An antibody Fv against a BolA/IbaG protein from Buchnera aphidicola

This site asks a binder to handle opposite charges at close quarters. On this BolA/IbaG family iron-sulfur metabolism protein from Buchnera aphidicola, a helix sets glutamates right beside arginines, then continues into glutamines and a tyrosine. The site also takes in strands, whose backbone offers hydrogen bonds.

The target sequence is MKKIIKSLLLKAIPLKKVYIKGDDYHLIIIAIGKIFINKNERERQQKIYSPLKTLILSNKIHALTIETYSPKEWEEYEKKNKI

The starting Fv is VH: QVQLVQSGAEVKKPGSSVKVSCKASGYSIIRGEMHWVRQAPGQGLEWIGYIYLVKEKIEYNQKFKDKATITADESTNTAYMELSSLRSEDTAVYYCARLSFYSSYWGQGTLVTVSS VL: DIQMTQSPSTLSASVGDRVTITCSASSSITFLHWYQQKPGKAPKLLIYTASNLASGVPARFSGSGSGTEFTLTISSLQPDDFATYYCHQDNTAPYTFGQGTKVEVK

Numbering is sequential along each chain. H: and L: mark the antibody's heavy and light chains, and residues without a prefix belong to the target. All structures and binding outcomes here are computed, and none has been measured.

At the start, CDR-H3 and the light chain meet the helix from R42 to K53, while CDR-H1 and CDR-H2 reach E41, E67 and K80. Each mutant is built on the running best, initially this Fv, and replaces it only by improving on it.

We begin with H:L99I, at a CDR-H3 leucine that only grazes R42. The predicted effect is strongly negative. Isoleucine also grazes R42, but the Fv docks differently. Branching next to the backbone may disturb the loop, so the leucine could matter more for shape than for contact.

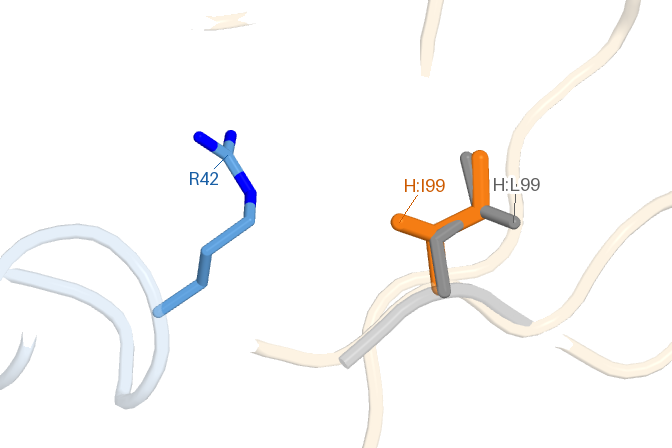
H:L99I near R42, with the old binder laid onto the new pose; in close-ups the old side chain is gray, the new one orange and target residues blue. These views use one predicted model apiece and draw its polar contacts as dashes; the text goes by what most predictions agree on, which may be fewer bonds.

H:S100L/H:Y102D changes a CDR-H3 serine that brushes R42 and Q45 and a tyrosine that rests against Y49 and L64. Here the predicted effect is large and negative, and the Fv cannot be placed reliably. Aspartate would suit that greasy patch poorly, though leucine might also crowd the helix.

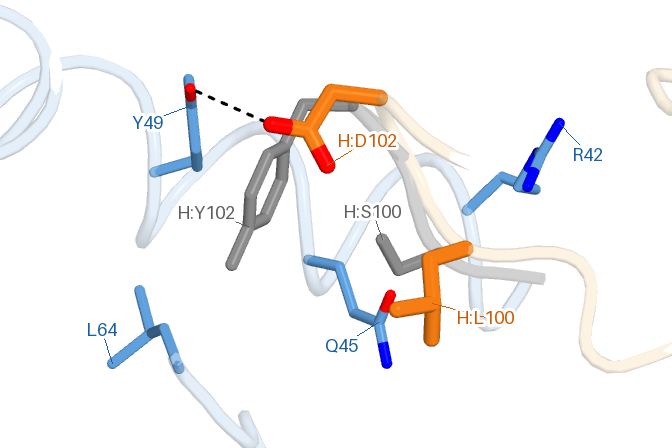
H:S100L/H:Y102D with R42, Q45, Y49 and L64.

In CDR-L3, L:N91H replaces an asparagine whose backbone hydrogen-bonds to N40. The predicted effect is negative. The bond goes and histidine hardly reaches N40, perhaps because the ring shifts the loop.

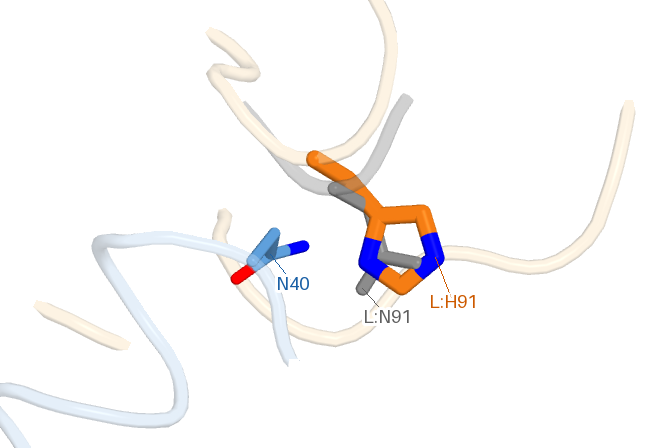
L:N91H with N40.

H:R98M removes a CDR-H3 arginine that hydrogen-bonds to T65. The predicted effect is neutral. Methionine finds no lasting partner, but H:Y27 now lies against T65 and bonds to it, which may compensate.

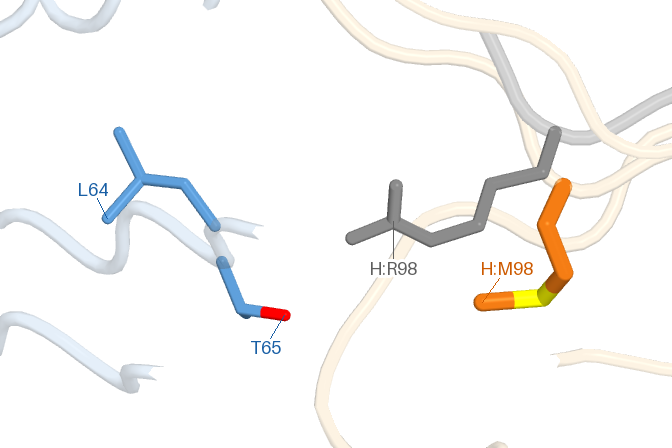
H:R98M with L64 and T65.

H:K55S/H:Y102I pairs another change at the tyrosine on Y49 and L64 with one in CDR-H2. There the lysine, although near R44, forms a salt bridge with E41, bonds to the T68 backbone and leans on Y69. The pair has a strongly negative predicted effect, leaving no trustworthy docking arrangement. Serine lacks the lysine's reach and charge, and isoleucine lacks the flat ring, so either could be responsible.

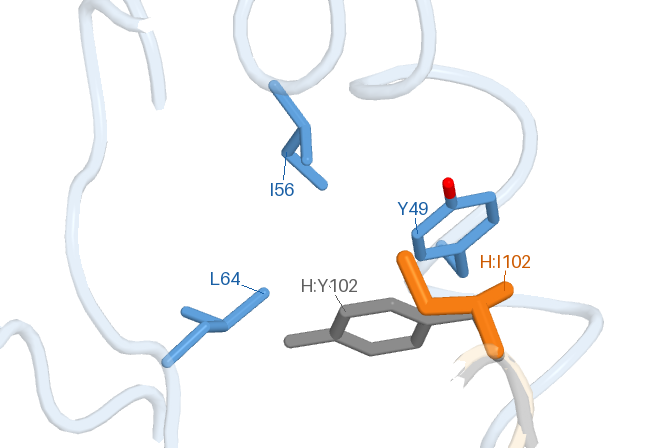
H:Y102I with Y49, I56 and L64, the mutant laid onto the earlier design's pose.

In H:F101S/L:N52Y, the CDR-H3 phenylalanine covers Q45, Q46 and Y49 and bonds to Q45 through its backbone, while the CDR-L2 asparagine bonds to K53. Together they have a negligible predicted effect. Serine keeps the backbone bond, adds its own to Q45 and contacts R42, and H:Y102 gains contact with Q45 and I66. These gains may offset the lost ring and the lost bond to K53.

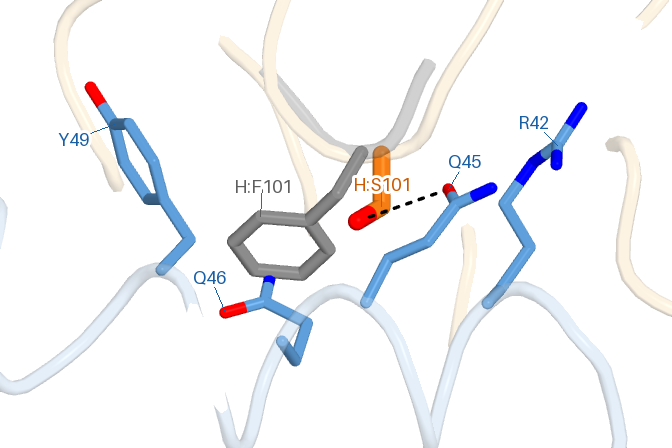
H:F101S with R42, Q45, Q46 and Y49.

L:F31P takes out the CDR-L1 ring lying across R42, E43 and Q46. The predicted effect comes out negative. Proline holds no steady contact, and the H:F101 backbone bond to Q45 disappears. A broad side chain probably helps by covering the aliphatic stems of these polar residues.

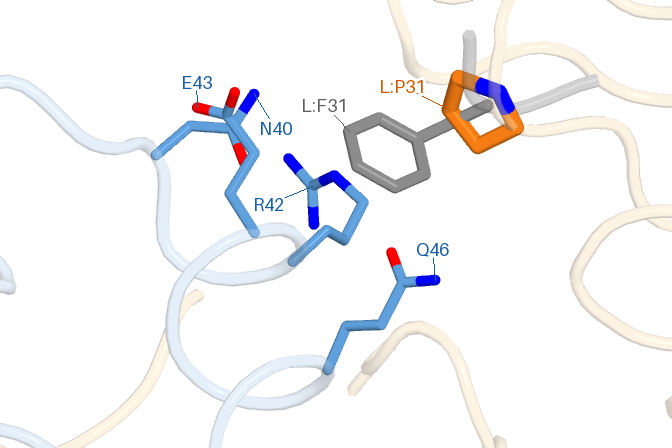
L:F31P with N40, R42, E43 and Q46.

H:G26A/L:Y95F alters a CDR-H1 glycine that skims the target's H26 and a CDR-L3 tyrosine with no regular partner. The predicted effect is positive, and this becomes the running best. The alanine backbone bonds to H26, while L:F95 remains without a steady contact. Alanine may settle the loop, but the two changes cannot be separated.

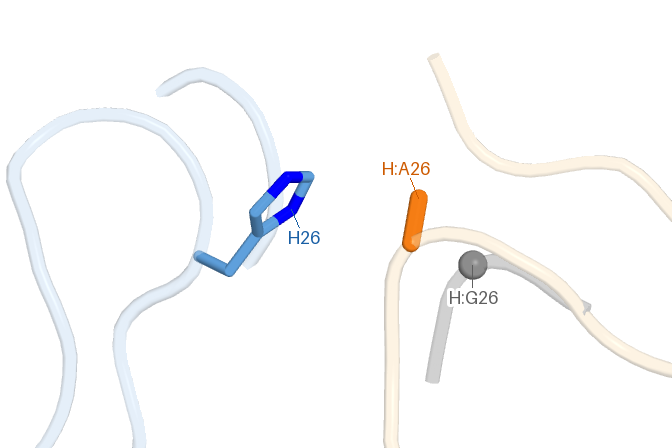
H:G26A with the target's H26.

L:F31I/L:Y48E changes the ring on R42, E43 and Q46 along with a framework tyrosine that lies against Y49 and bonds to it. For this pair the predicted effect is negative. Isoleucine keeps R42 and Q46 but loses E43, and glutamate keeps the bond to Y49 without the packing. The backbone bonds to H26 and Q45 also go. Reduced cover of the helix plausibly outweighs new heavy-chain contacts with H62, A63 and E67.

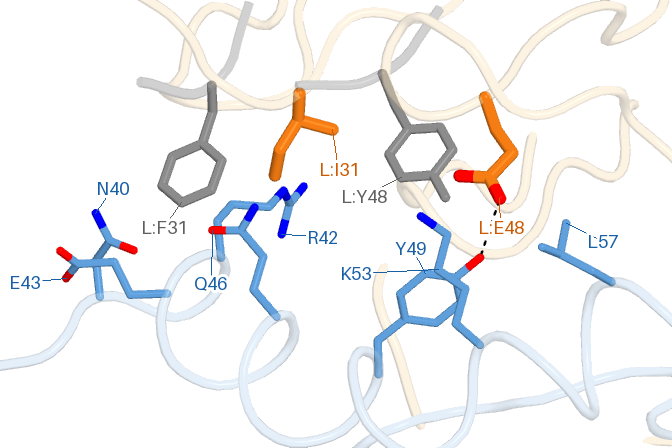
L:F31I/L:Y48E with R42, E43, Q46, Y49 and K53.

L:S55L changes a CDR-L2 serine with no consistent target contact. The predicted effect is neutral. Leucine has none either, so the added hydrophobic surface seems to go unused.

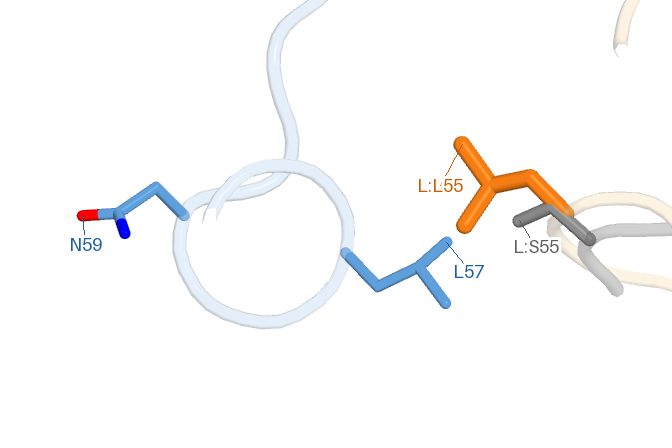
L:S55L with L57 and N59.

L:F31L/L:D90S combines another replacement of the CDR-L1 ring with one of the CDR-L3 aspartate that packs and pairs with R42. A large negative effect is predicted. Both new residues touch R42, but the salt bridge is gone, as is the cover on E43 and Q46. Leaving an enclosed arginine without this countercharge is probably costly, although the ring's loss may contribute.

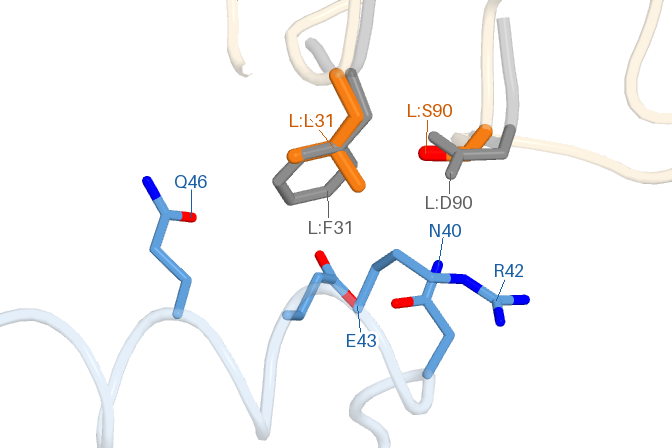
L:F31L/L:D90S with N40, R42, E43 and Q46.

H:G32N adds a side chain at a CDR-H1 glycine that has no stable contact. Its predicted effect is positive, making it the running best. Asparagine nestles against T65 and hydrogen-bonds to it, while H:V2 gains contact with A63, H:Y52 with E41 and H:V54 with E67. A small amide appears to fill a gap beside the strand and give the threonine a polar partner.

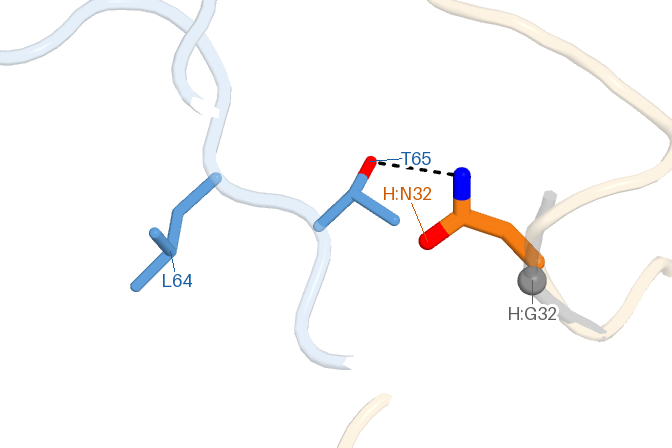
H:G32N with L64 and T65.

H:L99F/H:F101V changes the leucine grazing R42 and the ring over Q45, Q46 and Y49. The predicted effect is essentially nil. H:F99 still only grazes R42, and valine keeps the old ring's partners, so an aromatic at H:101 looks dispensable. Phenylalanine, like leucine, is unbranched next to the backbone, which may be why it is tolerated at H:99 in this pair.

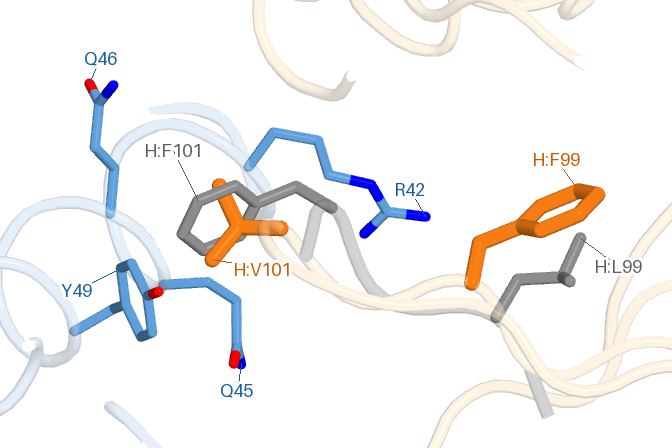
H:L99F/H:F101V with R42, Q45, Q46 and Y49.

H:Y27R/H:Y105E replaces a CDR-H1 tyrosine lightly touching A63 and a CDR-H3 tyrosine bonded to the H62 backbone. This mutant's predicted effect is negative. Neither charged residue finds a steady partner. CDR-H1 gains contacts with H26 and I28 but loses the H:N32 bond to T65, suggesting that the loop has slid out of place.

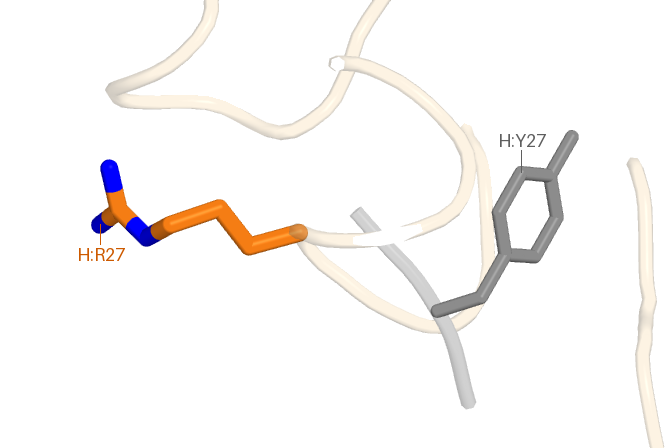
H:Y27R, with the old binder laid onto the new pose and no target residue near enough to draw.

H:A26G/H:S28T reverts the alanine whose backbone bonds to H26 and changes a nearby serine with no steady contact. The predicted effect is positive, and the mutant takes over as the running best. Glycine gives up that bond, and both new residues only brush the target. Farther away, the backbones of H:L99 and H:F101 gain bonds to R42 and Q45. The Fv may sit better on the helix, but the local contacts do not explain why.

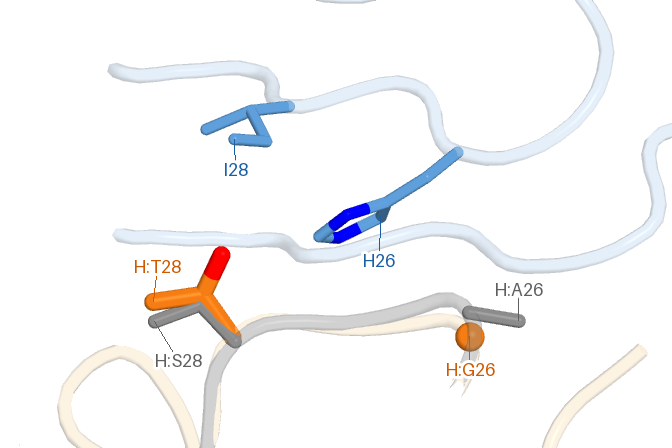
H:A26G/H:S28T with the target's H26 and I28.

H:N32H/L:N91S changes the asparagine bonded to T65 and the CDR-L3 asparagine, which by now scarcely touches N40. The predicted effect is sharply negative. Histidine stays against T65 without the bond, serine remains marginal at N40, and H:Y27 loses its packing on H26. The ring may fit the gap less well than the amide, though these shifts hardly account for so large a drop.

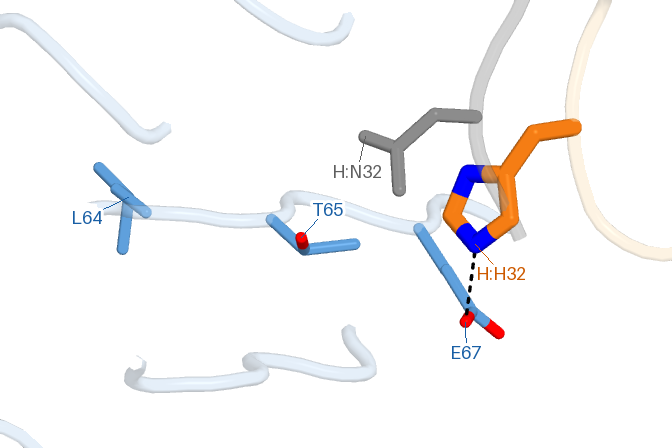
H:N32H with L64, T65 and E67.

H:N32H/H:S100D makes the same change at the T65 contact and replaces the serine brushing R42 and Q45. A negative effect is predicted. This time histidine keeps the T65 bond, but H:Y27 again loses H26, and H:R98 loses a bond to the L64 backbone. Aspartate forms no salt bridge with R42. The bond to T65 alone thus seems insufficient, and the ring's bulk or an unpaired charge could be the cost.

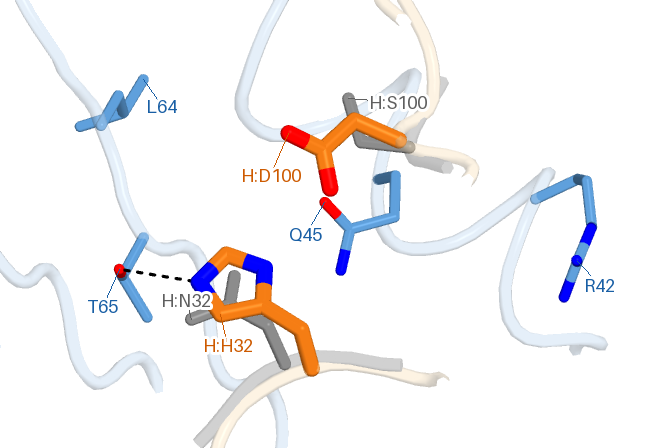
H:N32H/H:S100D with R42, Q45, L64 and T65.

H:G26L/H:F101H changes the glycine skimming Y25, H26 and A63 and the phenylalanine on Q45, Q46 and Y49. The predicted effect is heavily negative. Leucine presses on H26, while H:N32 loses T65 altogether. Histidine contacts R42 and bonds to Y49 but gives up Q45 and Q46. Leucine may lever CDR-H1 off the strand, or histidine may sit badly on the helix.

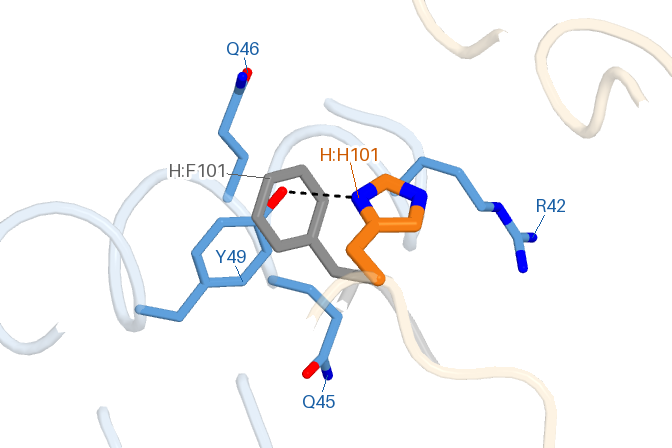
H:F101H with R42, Q45, Q46 and Y49.

The overall best is the H:A26G/H:S28T mutant. Its net changes are H:S28T/H:G32N/L:Y95F, its modelled interface is confident, and its predicted gain over the start is large.

Its sequence is VH: QVQLVQSGAEVKKPGSSVKVSCKASGYTIIRNEMHWVRQAPGQGLEWIGYIYLVKEKIEYNQKFKDKATITADESTNTAYMELSSLRSEDTAVYYCARLSFYSSYWGQGTLVTVSS VL: DIQMTQSPSTLSASVGDRVTITCSASSSITFLHWYQQKPGKAPKLLIYTASNLASGVPARFSGSGSGTEFTLTISSLQPDDFATYYCHQDNTAPFTFGQGTKVEVK

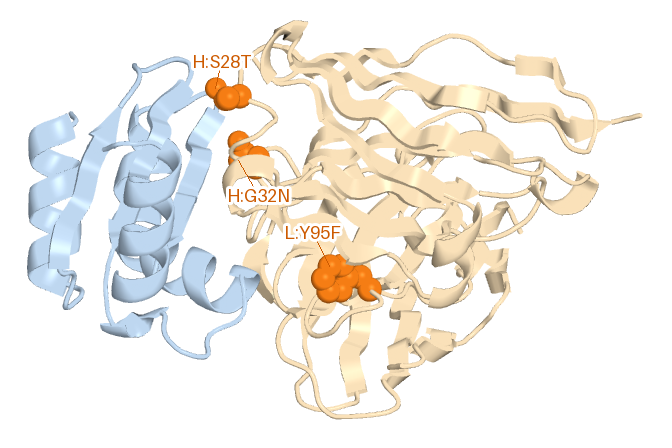
The final complex, with the target pale blue, the binder pale orange and side chains that differ from the start as orange spheres.

The predictions favor a binder that grips both helix and strand. On the helix, they favor acids for R42 (L:D90 and H:E33), a broad ring at L:31 across R42, E43 and Q46, and CDR-H3 backbone bonds to R42 and Q45. H:Y102 spans Y49 and L64, and H:K55 pairs with E41 while reaching the T68 backbone. Salt bridges from H:R31 to E67 and H:E56 to K80 persist but were never tested directly. The clearest single gain is a small amide at H:32 against T65.

There appears to be latitude at H:98 and L:55, and for serine or valine at H:101 in the pairs tried. The predictions argue against isoleucine at H:99, proline at L:31 and histidine at L:91. On the weaker evidence of paired changes, they also disfavor removing H:Y102, H:K55 or L:D90, shrinking L:F31, putting bulk at H:26 or H:32, and adding charges that find no partner.